Client: The target is a bacterial protein-tyrosine-phosphatase: MAGTSDRPRHFLFVCGRNRWRSPTAEAIFAGRGGLLTMSAGLSPDAEVPIDADLVSWADRIFVMERSQLRKLKRQFGALLAERRVVSLDIPDRYRFMEPALVDQLERKMRPFLR

The starting antibody Fv, numbered sequentially along each chain, is: VH: EVQLVQSGAEVKKPGESLKISCKGSGYTFTANSIGWVRQMPGKGLEWMGMILPNSGKSYYSEKFKVQVTISADKSISTAYLQWSSLKASDTAMYYCARQDYFLGHALKYWGQGTLVTVSS VL: DIVMTQTPLSLSVTPGQPASISCRSSQSLLDSQGVTYLHWYLQKPGQSPQLLIYEVSNRLSGVPDRFSGSGSGTDFTLKISRVEAEDVGVYYCMQNIKRPRTFGQGTKVEIK

The predicted pose of the binder on its target:
Amino acid sequence: MAGTSDRPRHFLFVCGRNRWRSPTAEAIFAGRGGLLTMSAGLSPDAEVPIDADLVSWADRIFVMERSQLRKLKRQFGALLAERRVVSLDIPDRYRFMEPALVDQLERKMRPFLR
Amino acid sequence: EVQLVQSGAEVKKPGESLKISCKGSGYTFTANSIGWVRQMPGKGLEWMGMILPNSGKSYYSEKFKVQVTISADKSISTAYLQWSSLKASDTAMYYCARQDYFLGHALKYWGQGTLVTVSS
Amino acid sequence: DIVMTQTPLSLSVTPGQPASISCRSSQSLLDSQGVTYLHWYLQKPGQSPQLLIYEVSNRLSGVPDRFSGSGSGTDFTLKISRVEAEDVGVYYCMQNIKRPRTFGQGTKVEIK
């Protein structure tokens, strides 16, 4: 138990365009329980387009929709075989830091924030 | 309060290297991208590219992709714009700017600018 | 790259009179969520650019209500209902729906 998880866990949050949902998750969970967080998007027009380096950086990947989970697996298949990817099932209808979005993220991420 | 403070004016000769800086304060540096904008004398604004300090990833306009390097040192909250070999056509004012997530990711915060003069 | 075209490129205005600046994009700036990624900046003489209006029509805190933005899709307008001496400078539209971000050429507003 002790000393087996000294380095911060790396959580990557992924949505479509990396404008609202994934940046909110990155911001609110940064530094909690020793987490390092990043966010990216699956669209080529995302603020930070997801790539192999970011996928390899992550210990856990959280997408916002199940369609995004499928797209991620198609694009990065082999890299994802070694990683847990979770869909948070949060619809694309929120702005950055919108209270309802924050509440959903807090609830859905709780099992992973130990 | 958010502040972006750039390094001072530079006078250089063609062929010399240069690295100018933009130090951010009053916000979480690693969570916010920093962009660079060029303004040639008497001309308009041109977006050059950006860096997200958390990942170290840089993204460039095609025009600037091979001409400059954008980097950051998150331990001192500083972004950089760098040339390996300056040309007279690099003479311009260079601004760093930071987007604001609440304002549609618009560039809300701007440095004071760094004038780079390259002449033989 | 999305081309942003401003008209006019220069505007000379009698103090107290209105000014209107047009910005046209080569592609729609509207995303699938209904957000339009068009922003307006002012660069006063000798100063850094400053954000005036984000997402077409939203004035930043501290921007006078004589400034208004409108438009949709590919056609946008910035209006100044009564130009004052402090409004002199170069106005830029900018899009950030696609990479790279691009500015219009700028519209120089001056007092005659």

Consultant: Every structure and binding effect discussed here is computed, not measured.

Client: What happens in the first round, with heavy H105->D and light R101->N?

Consultant: Predicted binding is greatly reduced, so the starting design remains the baseline. Heavy H105 hydrogen-bonds to the backbone of target R19 and rests against R19, W20 and E47, while light R101 forms a salt bridge with target E47. The variant cannot be placed reliably. Adding negative charge and removing positive charge beside a glutamate probably hurts, but neither substitution can be blamed alone.

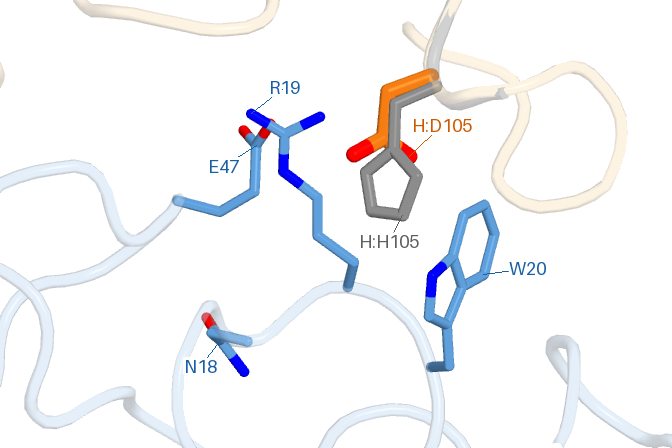
Heavy H105->D overlaid on the earlier pose, with the old side chain gray, the new one orange, and target N18, R19, W20 and E47 blue. Dashes in these pictures mark polar contacts in a single prediction; the text follows the consensus of the predictions, so the two can differ.

Client: And heavy N54->Y, in CDR-H2?

Consultant: The calculation disfavors it, and N54 stays. The asparagine hydrogen-bonds to the backbone of target T37 and touches M38. Tyrosine gives up that bond and lies against target L36, M38 and W57. A small polar residue seems to fit better, despite the ring's added hydrophobic contact.

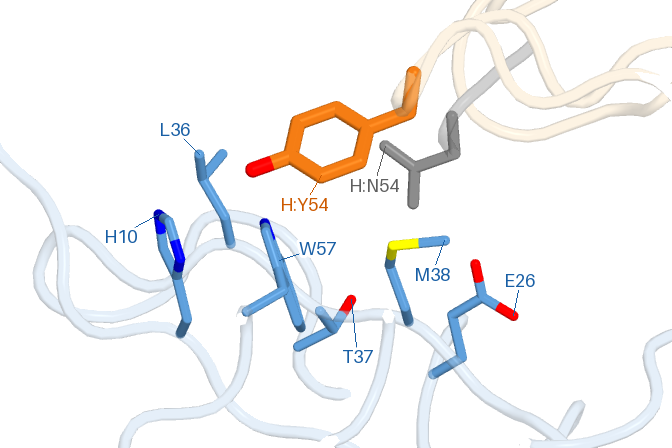
Heavy N54->Y with target L36, T37, M38 and W57.

Client: What about heavy K57->H, in the same loop?

Consultant: Predicted binding is improved, and this becomes the baseline. Lysine's salt bridges to target D51 and D53 give way to a hydrogen bond with D51 and packing against D53. Elsewhere, heavy L52 reaches target M38, and light R99 bonds to the backbone of target A46. Those adjustments may outweigh the lost charge pairs.

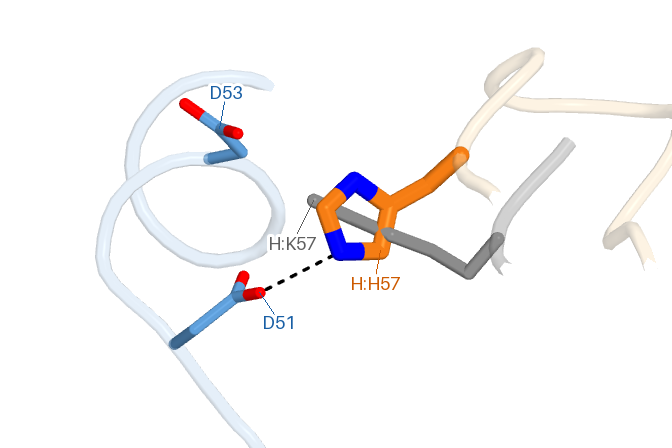
Heavy K57->H with target D51 and D53.

Client: Suppose that position changes again, with heavy H57->Y?

Consultant: Predicted binding is essentially unchanged, so H57 is kept. Tyrosine leans on target V48 and D51, replacing histidine's hydrogen bond and D53 contact, and light R99 loses its bond to target A46. New packing may roughly offset the lost polar contacts.

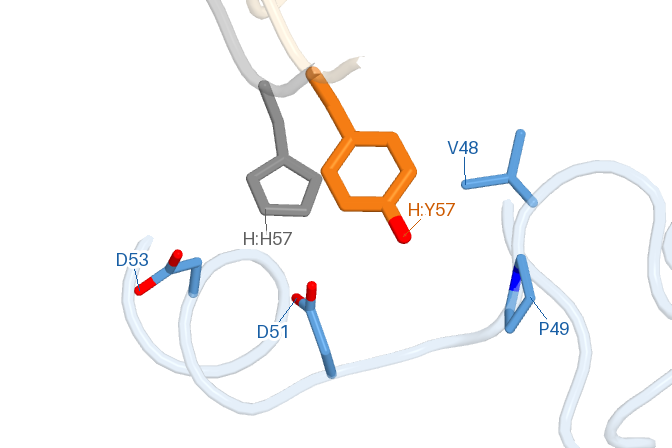
Heavy H57->Y with target V48, P49, D51 and D53.

Client: How does heavy H105->R fare, in CDR-H3?

Consultant: The predicted effect is about neutral, and the baseline stands. Histidine touches target R19 and bonds to its backbone. Arginine instead bonds to the side chain and backbone of target N18 and lies against E47, apparently a comparable way to hold this loop.

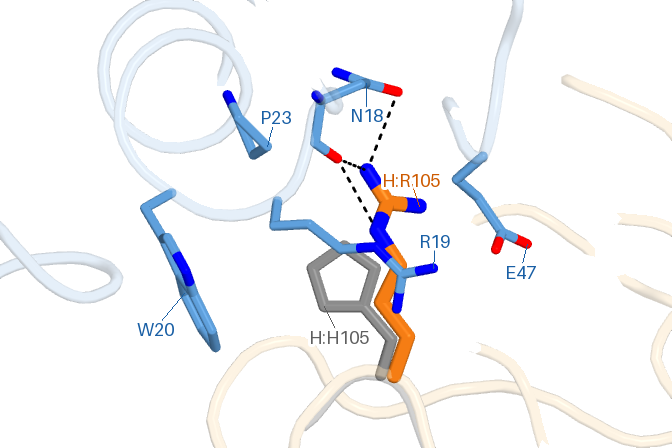
Heavy H105->R with target N18, R19 and E47.

Client: And heavy Y101->K, also in CDR-H3?

Consultant: The predicted effect is positive, and K101 joins the baseline. Both side chains sit against target P23 and F96, so the contacts do not explain the gain. Lysine's hydrocarbon stem can stand in for a ring, and attraction to nearby target E26 is possible, though only an inference.

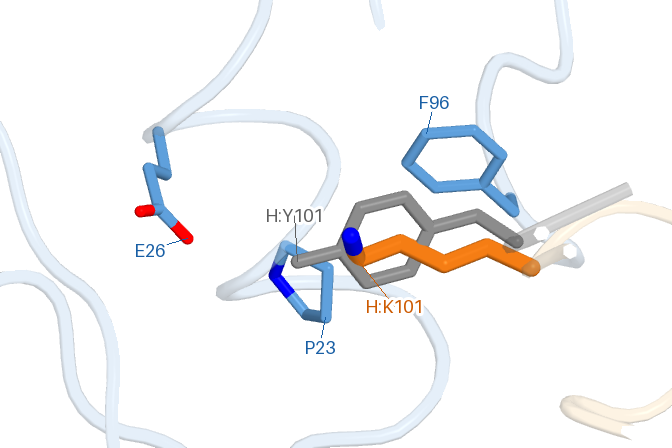
Heavy Y101->K with target P23, E26 and F96.

Client: What does light E55->Y do, in CDR-L2?

Consultant: It is strongly disfavored by the calculation, so E55 stays. The salt bridge to target R95 is exchanged for contact with target W20. Heavy H105 and light Y37 both lose their packing with that tryptophan, and light Q33 loses its packing with target D92. Heavy K101 gains a salt bridge to target E26, but this seems too little to offset the broken charge pair and disturbed neighbors.

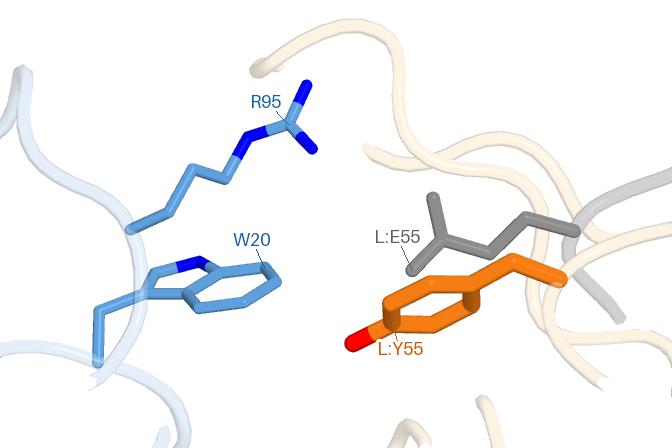
Light E55->Y with target W20 and R95.

Client: What about a round combining heavy Y59->L with light N96->R?

Consultant: Together they reduce predicted binding, and neither is kept. In CDR-H2, leucine touches target V48 and P49 but cannot make tyrosine's hydrogen bond to the P49 backbone. In CDR-L3, arginine keeps the backbone bond to target R19 and pairs with E47, yet brings its positive charge close to R19. Light I97 also loses its backbone bond to target R17. Either substitution could be responsible.

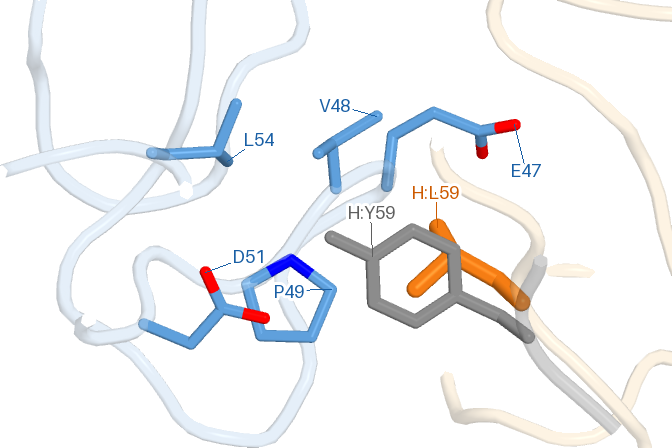
Heavy Y59->L with target V48 and P49.

Client: And heavy F102->Y, in CDR-H3?

Consultant: The calculation shows no clear preference, so F102 remains. Either ring rests on target F96 and M97, and the added hydroxyl finds no evident partner.

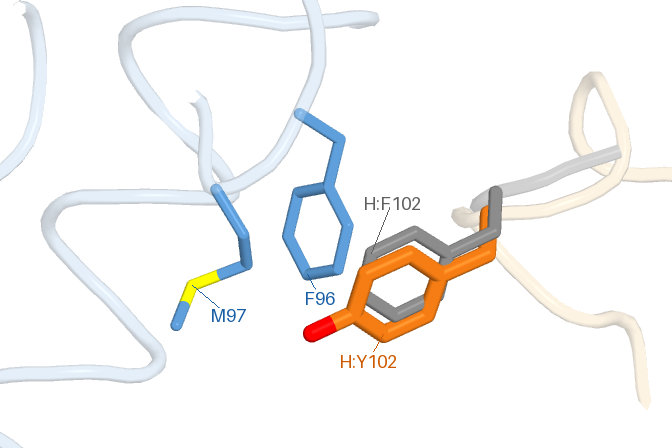
Heavy F102->Y with target F96 and M97.

Client: How does heavy N54->W compare with the baseline?

Consultant: Its predicted effect is negative, and N54 is retained. Here asparagine only touches target M38. Tryptophan adds target L54 and W57, while heavy S55 loses contact with target M38. With tyrosine also disfavored, aromatic bulk looks a likelier shared cause than a lost hydrogen bond.

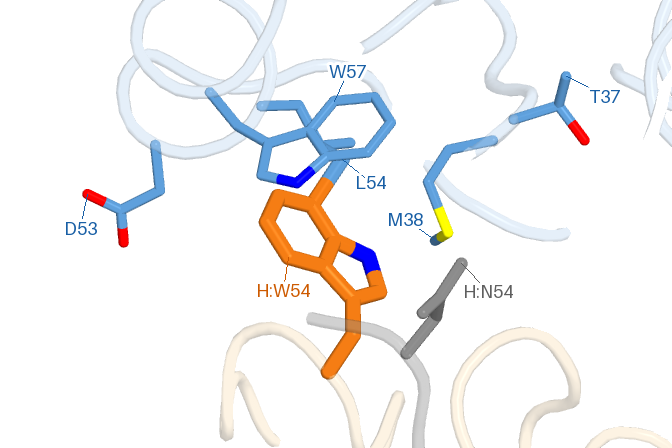
Heavy N54->W with target M38, L54 and W57.

Client: What follows from light R99->E, in CDR-L3?

Consultant: Predicted binding is sharply reduced, and the baseline holds. Arginine hydrogen-bonds to the backbone of target P44 and A46 and lies against P49. The variant has no dependable modelled arrangement, but glutamate cannot donate such bonds and is plausibly repelled by target D45 and E47.

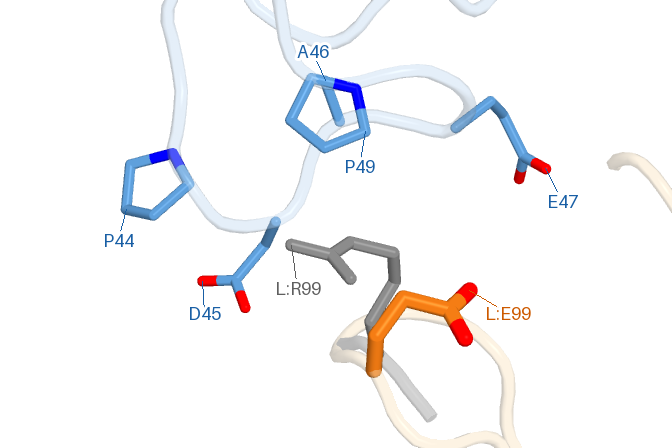
Light R99->E overlaid on the earlier pose, with target P44, D45, A46, E47 and P49.

Client: And heavy L52->N together with heavy H57->K, both in CDR-H2?

Consultant: The pair is favored by the calculation and becomes the baseline. Asparagine touches target V48, as leucine does. Histidine at this stage only rests against target D53, whereas lysine forms salt bridges with D51 and D53 and touches L54. Heavy N54 gains a hydrogen bond to target E26, and light R99 trades packing with target P49 for a bond to the E47 backbone. Light R101 comes near target R19, a possible repulsion. The salt bridges may help, but histidine is preferred in the earlier comparison, so neither substitution earns separate credit.

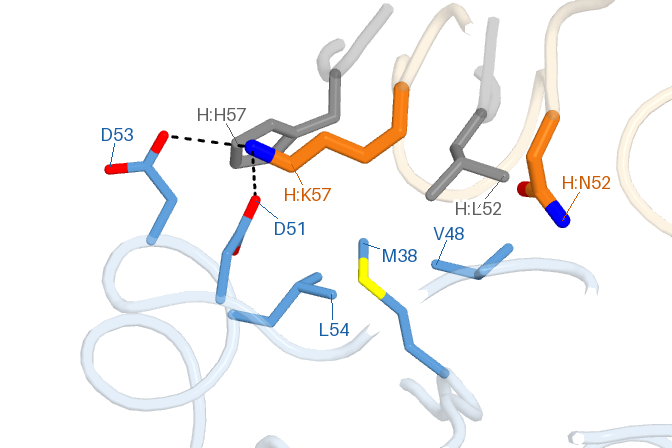
Heavy L52->N and H57->K with target V48, D51, D53 and L54.

Client: What about light Q33->D, in CDR-L1?

Consultant: Predicted binding stays about level, and Q33 is kept. Aspartate preserves the hydrogen bond to target W20 but loses the D92 contact and the bond to the Y94 backbone. Gains elsewhere may compensate: light D31 pairs with target R17, light Y37 bonds to target R19, and light R99 touches target D45.

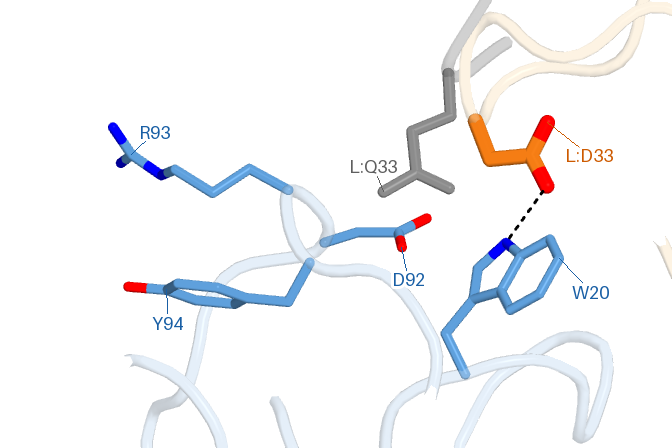
Light Q33->D with target W20, D92 and Y94.

Client: And heavy S55->D, in CDR-H2?

Consultant: The predicted effect is strongly negative, so S55 stays. Both residues touch target M38. Heavy N54 gains contact with target M38, heavy K57 shifts its packing from target L54 to D53, and heavy Y59 loses target V48. These small shifts hardly explain so large a drop. Negative charge may be unwelcome in a loop facing target E26, D51 and D53.

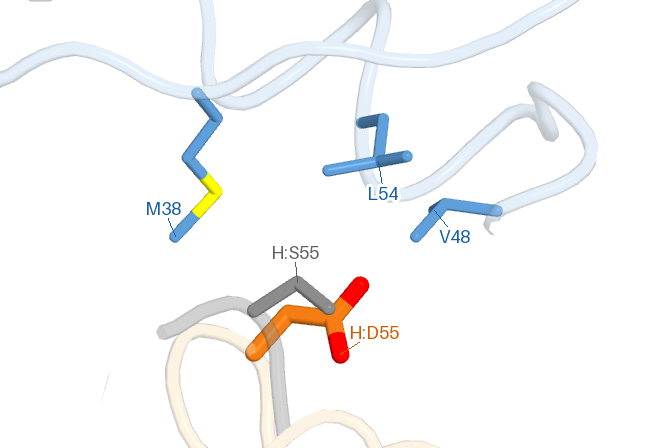
Heavy S55->D with target M38, V48 and L54.

Client: Which design ranks highest overall?

Consultant: It carries heavy L52->N and Y101->K, with heavy K57 as in the start, and its predicted binding is greatly improved over the starting design: VH: EVQLVQSGAEVKKPGESLKISCKGSGYTFTANSIGWVRQMPGKGLEWMGMINPNSGKSYYSEKFKVQVTISADKSISTAYLQWSSLKASDTAMYYCARQDKFLGHALKYWGQGTLVTVSS VL: DIVMTQTPLSLSVTPGQPASISCRSSQSLLDSQGVTYLHWYLQKPGQSPQLLIYEVSNRLSGVPDRFSGSGSGTDFTLKISRVEAEDVGVYYCMQNIKRPRTFGQGTKVEIK

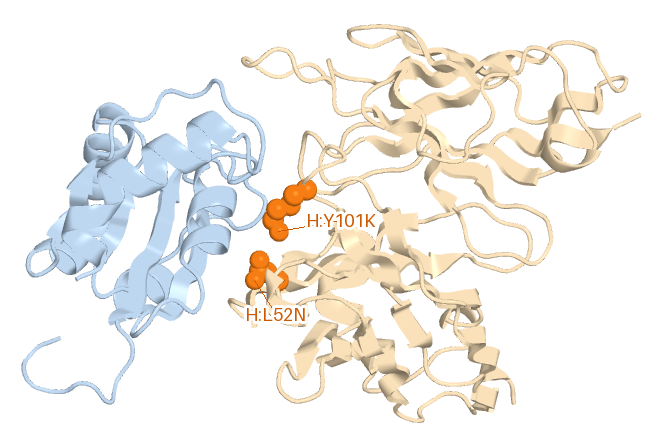
The whole final complex, with the target pale blue, the binder pale orange, and heavy N52 and K101 as orange spheres.

Client: What does this target want from a binder?

Consultant: The predictions favor positive charges and hydrogen-bond donors along the target's acidic stretch: light K98 at target D45, light R99 at the adjoining backbone, and light R101 at target E47. Facing target D51 and D53, they favor heavy K57 alongside heavy N52, though histidine or tyrosine serves alongside heavy L52. Target R95 calls for an acidic partner, light E55.

Around target R19 and W20, the model uses light Y37, the CDR-L3 backbone and a donor at heavy 105, either histidine or arginine. Target P23, F96 and M97 suit lysine at heavy 101 and an aromatic ring at heavy 102.

The predictions argue against large aromatics at heavy 54, tyrosine at light 55, and acids at heavy 55 or light 99. Heavy D105 with light N101, and heavy L59 with light R96, are disfavored as pairs.